# Fitting a minibinder to an NlpC/P60 domain-containing protein

The surface this minibinder covers on its target, an NlpC/P60 domain-containing protein, includes an arginine-rich helix and a neighboring pair of strands joined by a short glycine-histidine loop. The 93-residue binder lies across it with its first and third helices.

Target sequence: MKWINKYLSCRYEDGARGPEMFDCWGLVREARHLHMGKRLLPSWGHVRNTDPREFTRAYRAEAVHMEVCQPEHGAIAAVMRGHICVHVALVVQAGGRLKILEINPSRGARCLPLSQWKRDHNTVIYYRDRE

Starting binder: NDGSSYVHINYESKKMKRFFEKLNKLIKIASQEITDPGALRKLIKDLKKLKKDAKKLRKEVSKKNQKIIEQAIKILELEVELLEEVLEELEAQ

The two are predicted to dock like this:
């Protein structure tokens, strides 16, 4: 996936929606739309990842339009701490292997194997659009 | 970055260990989809009880551990608040 390399050079900024800076939602929103042909998610650009109450409310508002699935290309991976959503990432398939494309403030943009990424998180829920 | 960091800090005290073991169990249950209002009410009740236990434990521990328990109380309050919103939605159906 050549388009992934463009995101690996992007920088984290809470609330950012591109082209060179993103937060976790912003990266997922743009990448799945532009490169996977999925619908454009609401921007939620006023919601901050540092506000877990509002971030979780935004997550819940979007999740009602989606369905829980197994990890697959184009799925949104929601990282949960209890009922609180703390982070989102995008599942991509590259080289016959599922990977996570994400951006966060401490490590920046990354693309790494799903199995390796899951070791860092207790609970992950995957979502896809309803048919 | 994940919620397990407070578990590592608390192995030095039996009361702290038991508290965080209960917290981790409830957090795992809360991470699951809960569609039964009865089960959700029980989870909320258990979280509220654990919050009361946390407030008592905070009075009994060192200042370092007080800060750790205060972070756990904030997590419990947020979990309860958001789960009560889910319960209200389920009961309104």
């Amino acid at each position: 996936m050549k388009w992934i390399n463009k995101y690996l050079s992007c920088r984290y900024e809470d609330g950012a929606r591109g082209p060179e800076m993103f937060d976790c939602w912003g990266l997922v929103r743009e990448a799945r739309h532009l490169h996977m042909g999925k619908r454009l998610l609401p921007s939620w650009g006023h919601v901050r990842n540092t506000d877990p109450r509002e971030f979780t409310r935004a997550y819940r508002a979007e999740a009602v339009h989606m369905e829980v699935c197994q990890p697959e290309h184009g799925a949104i991976a929601a990282v949960m701490r209890g009922h609180i959503c703390v982070h989102v990432a995008l599942v991509v398939q590259a080289g016959g292997r599922l990977k996570i494309l994400e951006i966060n403030p401490s490590r920046g943009a990354r693309c790494l194997p799903l199995s390796q990424w899951k070791r860092d998180h207790n609970t992950v829920i995957y979502y896809r659009d309803r048919e | 970055n994940d919620g397990s960091s407070y578990v590592h800090i608390n192995y030095e005290s039996k009361k702290m260990k038991r508290f965080f073991e209960k917290l981790n169990k409830l957090i795992k249950i809360a991470s699951q989809e809960i569609t039964d209002p009865g089960a959700l009410r029980k989870l909320i009740k258990d979280l509220k009880k654990l919050k009361k236990d946390a407030k008592k434990l905070r009075k009994e521990v060192s200042k370092k551990n007080q800060k750790i328990i205060e972070q756990a109380i904030k997590i419990l309050e947020l979990e309860v608040e958001l789960l009560e919103e889910v319960l209200e939605e389920l009961e309104a159906q």

Each candidate is made from the current lead and compared with it. All structures and binding effects here are computed estimates that experiments would have to confirm.

## Helix 3 and the target's short loop

What happens to binding if we go with E79D? Prediction: it gets much weaker. In binder helix 3, E79 rests against target G82 and I84 and hydrogen-bonds to the backbone of target H83. Aspartate keeps the charge but is one carbon shorter, and no reliable bound arrangement emerges.

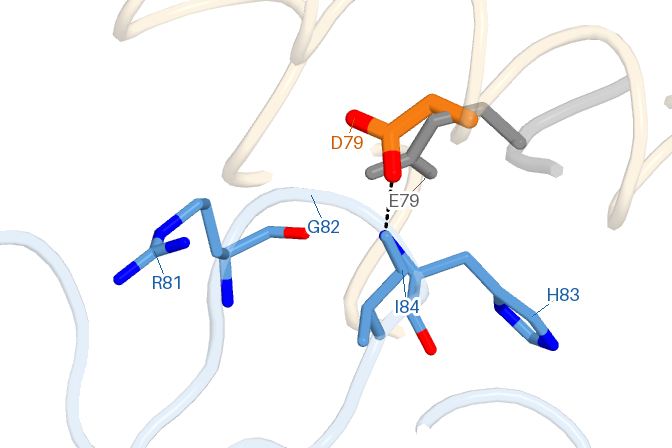
E79D beside target R81, G82, H83 and I84, with the old side chain gray, the new one orange and target residues blue. Only one of the repeated predictions is pictured each time, with dashes for its possible hydrogen bonds; the text counts only contacts that most of the models share.

Would E79N be a step backward for this binder? Prediction: no, a step forward. N79 hydrogen-bonds to the backbones of target R81 and H83. Asparagine is as short as aspartate, so its advantage probably comes from a neutral amide that can donate hydrogen bonds. This candidate becomes the current lead.

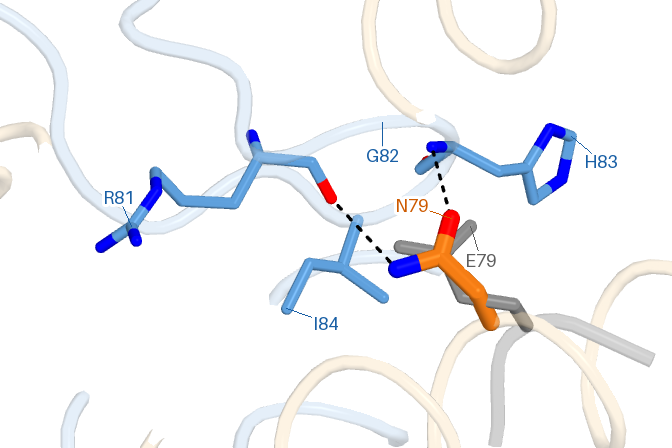
E79N beside target R81, G82, H83 and I84.

## The N-terminal loop and the helix faces

Would the S4P and L78F candidate be preferred over the current lead? Prediction: no, the lead binds better. Proline, which has no backbone NH, loses the backbone hydrogen bond from binder S4 to target R81. In helix 3, F78 touches target P52, R53 and I84, as leucine does. Either edit could be responsible.

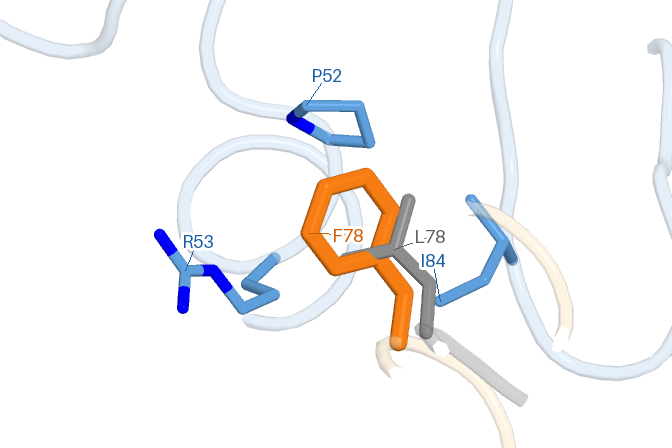
L78F against target P52, R53 and I84.

Is binding preserved with D2N? Prediction: yes, essentially preserved. In the binder's N-terminal loop, D2 touches target N104 and forms a salt bridge with target R107. Asparagine holds neither contact, suggesting that they contribute little. The lead keeps D2.

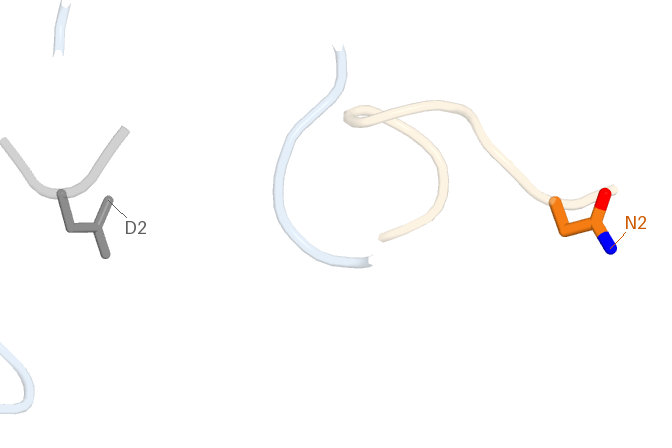
D2N, with the old binder laid onto the new pose and no target residue close enough to draw.

What does E85D do to binding? Prediction: binding gets weaker. E85 reaches from helix 3 to form a salt bridge with target R57, whereas D85 finds no lasting partner. The charge is unchanged, so reach seems to matter.

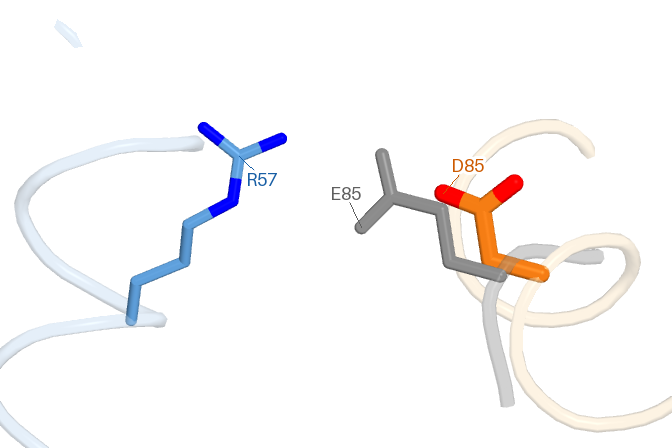
E85D near target R57.

Would S31D be a step backward? Prediction: yes, binding worsens sharply. S31 in helix 1 nestles against target G82 and T123, and with aspartate the binder cannot be placed reliably. A larger, charged group may be hard to bury there.

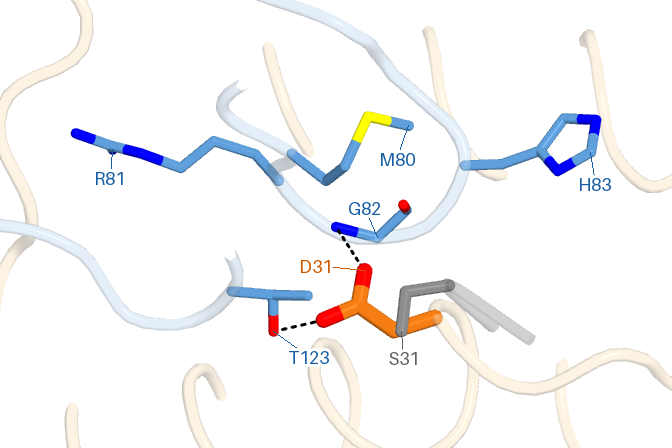
S31D beside target M80 through H83 and T123.

Would N1Y with G3Y be preferred for engaging the target? Prediction: no, neither this candidate nor the lead binds better. Binder Y1 firms up a glancing contact with target V86. Binder Y3 moves its backbone hydrogen bond from target H121 to R81, lies against target V86, H87, N104 and P105, and hydrogen-bonds to N104. Extra contacts need not bring a gain, and neither edit is kept.

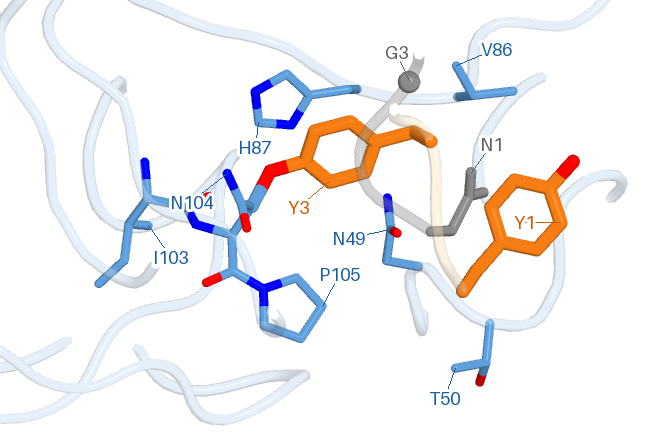
N1Y and G3Y near target V86, H87, N104 and P105.

Does binding hold up with E81R? Prediction: no, it is greatly reduced. Binder E81, in helix 3, forms a salt bridge with target R53. Reversing the charge probably turns attraction into repulsion, and no dependable complex results.

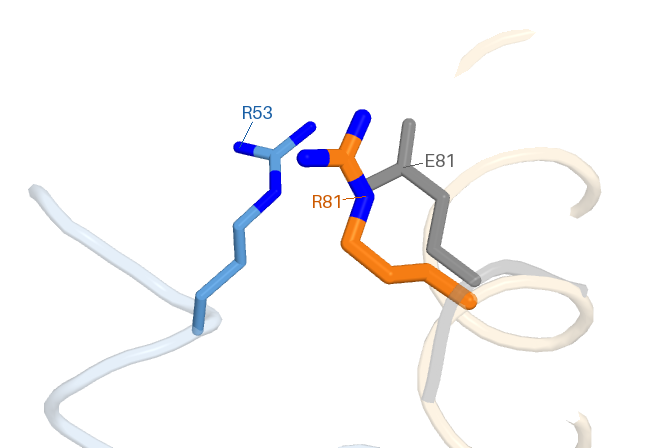
E81R near target R53, with the candidate laid onto the earlier design's pose.

What happens if we go with H8E? Prediction: binding is roughly unchanged. Binder loop residue H8 hydrogen-bonds to the backbone of target R119, while glutamate makes no steady contact. The binder also shifts, and its Y6 and I75 leave target R81. The contacts do not explain why this costs so little. H8 stays.

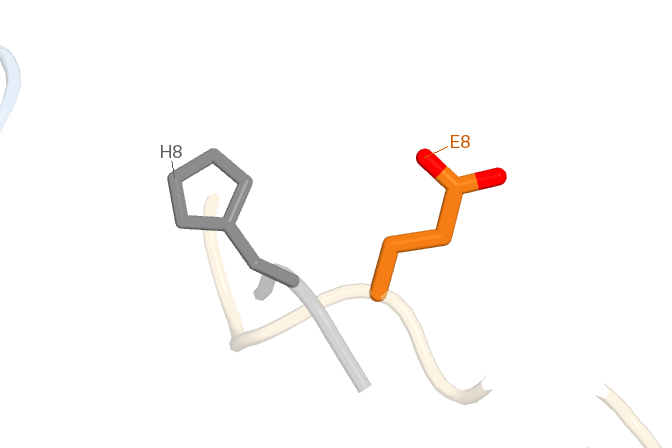
H8E, with the old binder laid onto the new pose and no target residue near enough to show.

Would G3K with S31D set the binder back? Prediction: yes, a long way. Binder G3 normally makes a backbone hydrogen bond to target H121, and S31 meets target G82 and T123, but this pair yields no trustworthy placement. S31D does similar damage alone, so the effect of G3K remains unknown.

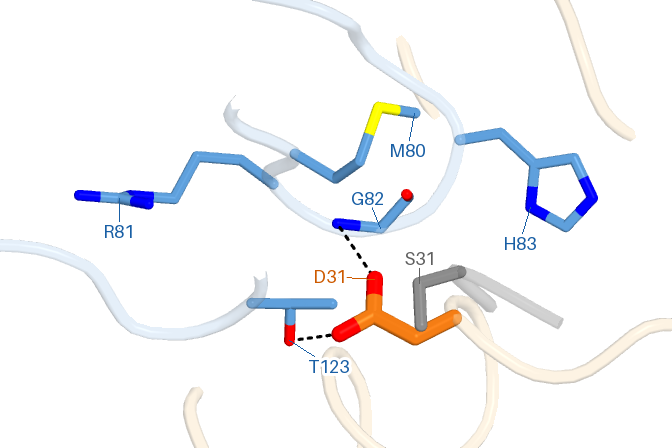
S31D in the paired candidate, beside target M80 through H83 and T123.

Would N1W with L83N be preferred over the current lead? Prediction: no, the lead binds far better. Binder W1 gains contact with target P52 and V86, but N83 only grazes target H83, where leucine sits snugly. Binder L78 and L82 also lose touch with target R53 and T56, respectively. Looser helix 3 packing may outweigh new polar contacts elsewhere, though neither edit is tested alone.

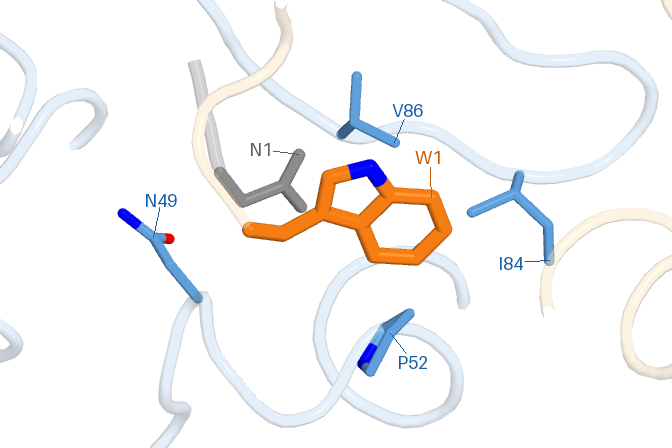
N1W near target N49, P52, I84 and V86.

Is binding preserved with E85W? Prediction: no, it falls steeply. Bulky, neutral tryptophan cannot replace the salt bridge to target R57, and the binder's placement becomes uncertain. Together with E85D, this suggests that the position needs both charge and length.

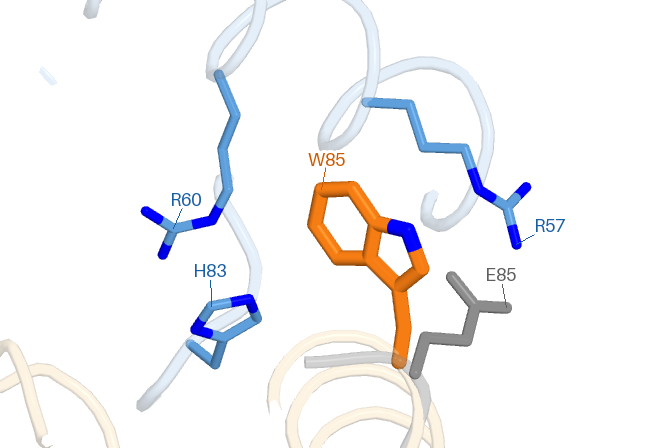
E85W near target R57, R60 and H83, with the candidate laid onto the earlier design's pose.

## Around target R81 and G82

What happens to binding with I27F? Prediction: it improves greatly. Like isoleucine, F27 in helix 1 lies against target R81 and G82, but its flat ring may cover them more fully. Elsewhere, binder H8 gains a hydrogen bond to target D120, and binder N24 meets target N122. I27F joins E79N in the current lead.

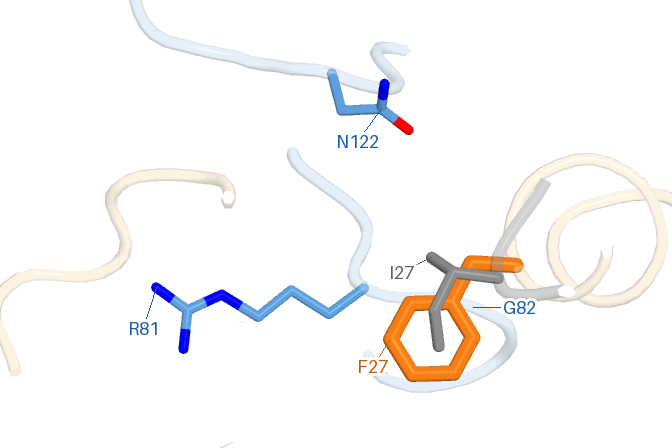
I27F beside target R81, G82 and N122.

Would N79G with E81K be a step backward? Prediction: yes, a large one. Glycine removes the amide that bonds to the backbones of target R81 and H83, while lysine puts a positive charge near target R53. No convincing complex emerges, and both edits plausibly contribute.

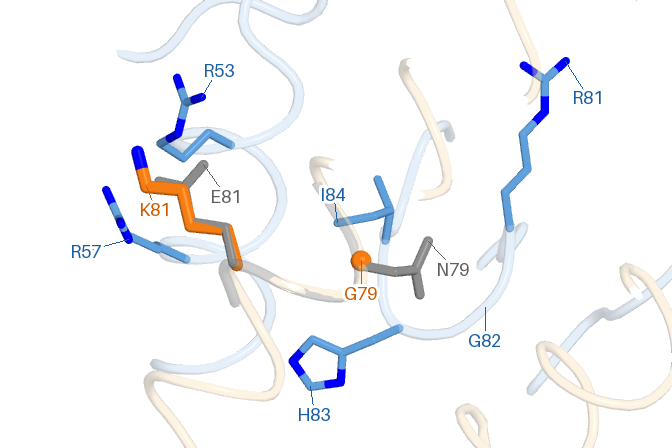
N79G and E81K near target R53, R57 and R81 through I84, with the candidate laid onto the earlier design's pose.

Would D2Y with I75D be preferred for engaging the target? Prediction: yes, it binds better. In the lead, D2 now contacts target S106. Tyrosine instead settles against target V86, H87, N104 and H121, with a backbone hydrogen bond to target R81. In helix 3, D75 keeps isoleucine's contact with that arginine and adds a salt bridge. Their contributions cannot be separated, and both enter the current lead.

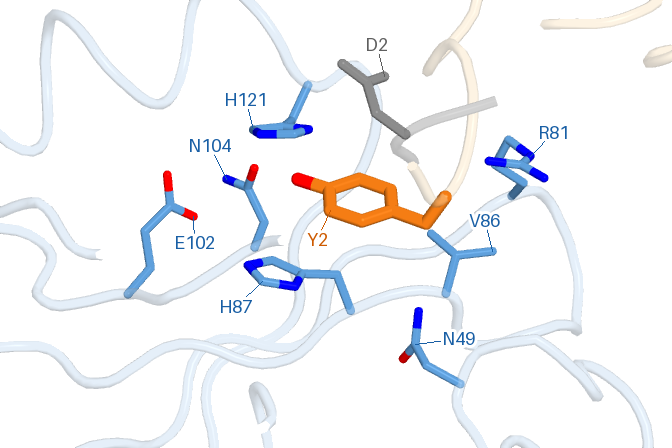
D2Y among target R81, V86, H87, N104 and H121.

Is binding preserved with A30G? Prediction: yes, it stays about the same. A30 in helix 1 rests on target G82, while glycine only brushes target G82 and H83. The methyl group seems to matter little, and the lead retains A30.

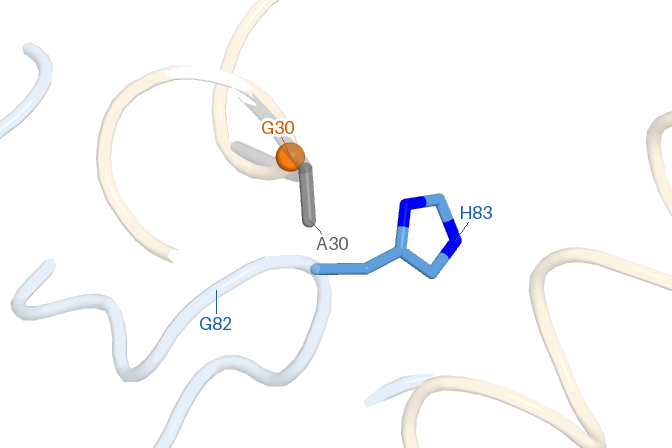
A30G beside target G82 and H83.

## What this surface wants

The best design overall carries D2Y, I27F, I75D and E79N, and is predicted to bind far better than the start.

Final binder: NYGSSYVHINYESKKMKRFFEKLNKLFKIASQEITDPGALRKLIKDLKKLKKDAKKLRKEVSKKNQKIIEQAIKDLELNVELLEEVLEELEAQ

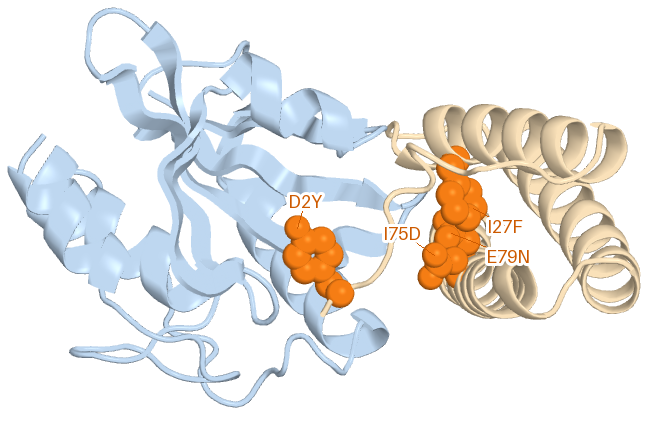
The final complex, with the target pale blue, the binder pale orange and side chains that differ from the start as orange spheres.

The predictions favor a binder that surrounds target R81 through H83, with an aromatic ring at binder position 27 and an amide at 79 to bond with the backbone. Tyrosine at 2 and aspartate at 75 are favored as a pair. Along helix 3, glutamates at 81 and 85 match target R53 and R57, while leucines at 78, 82 and 83 supply nonpolar packing.

They disfavor aspartate at binder positions 31 and 79, a positive charge at 81, and a shorter acid or bulky aromatic at 85. Replacing L78 or L83 looks risky, although that evidence comes from paired edits. The N-terminal loop is often more forgiving, but added contacts there do not guarantee better predicted binding.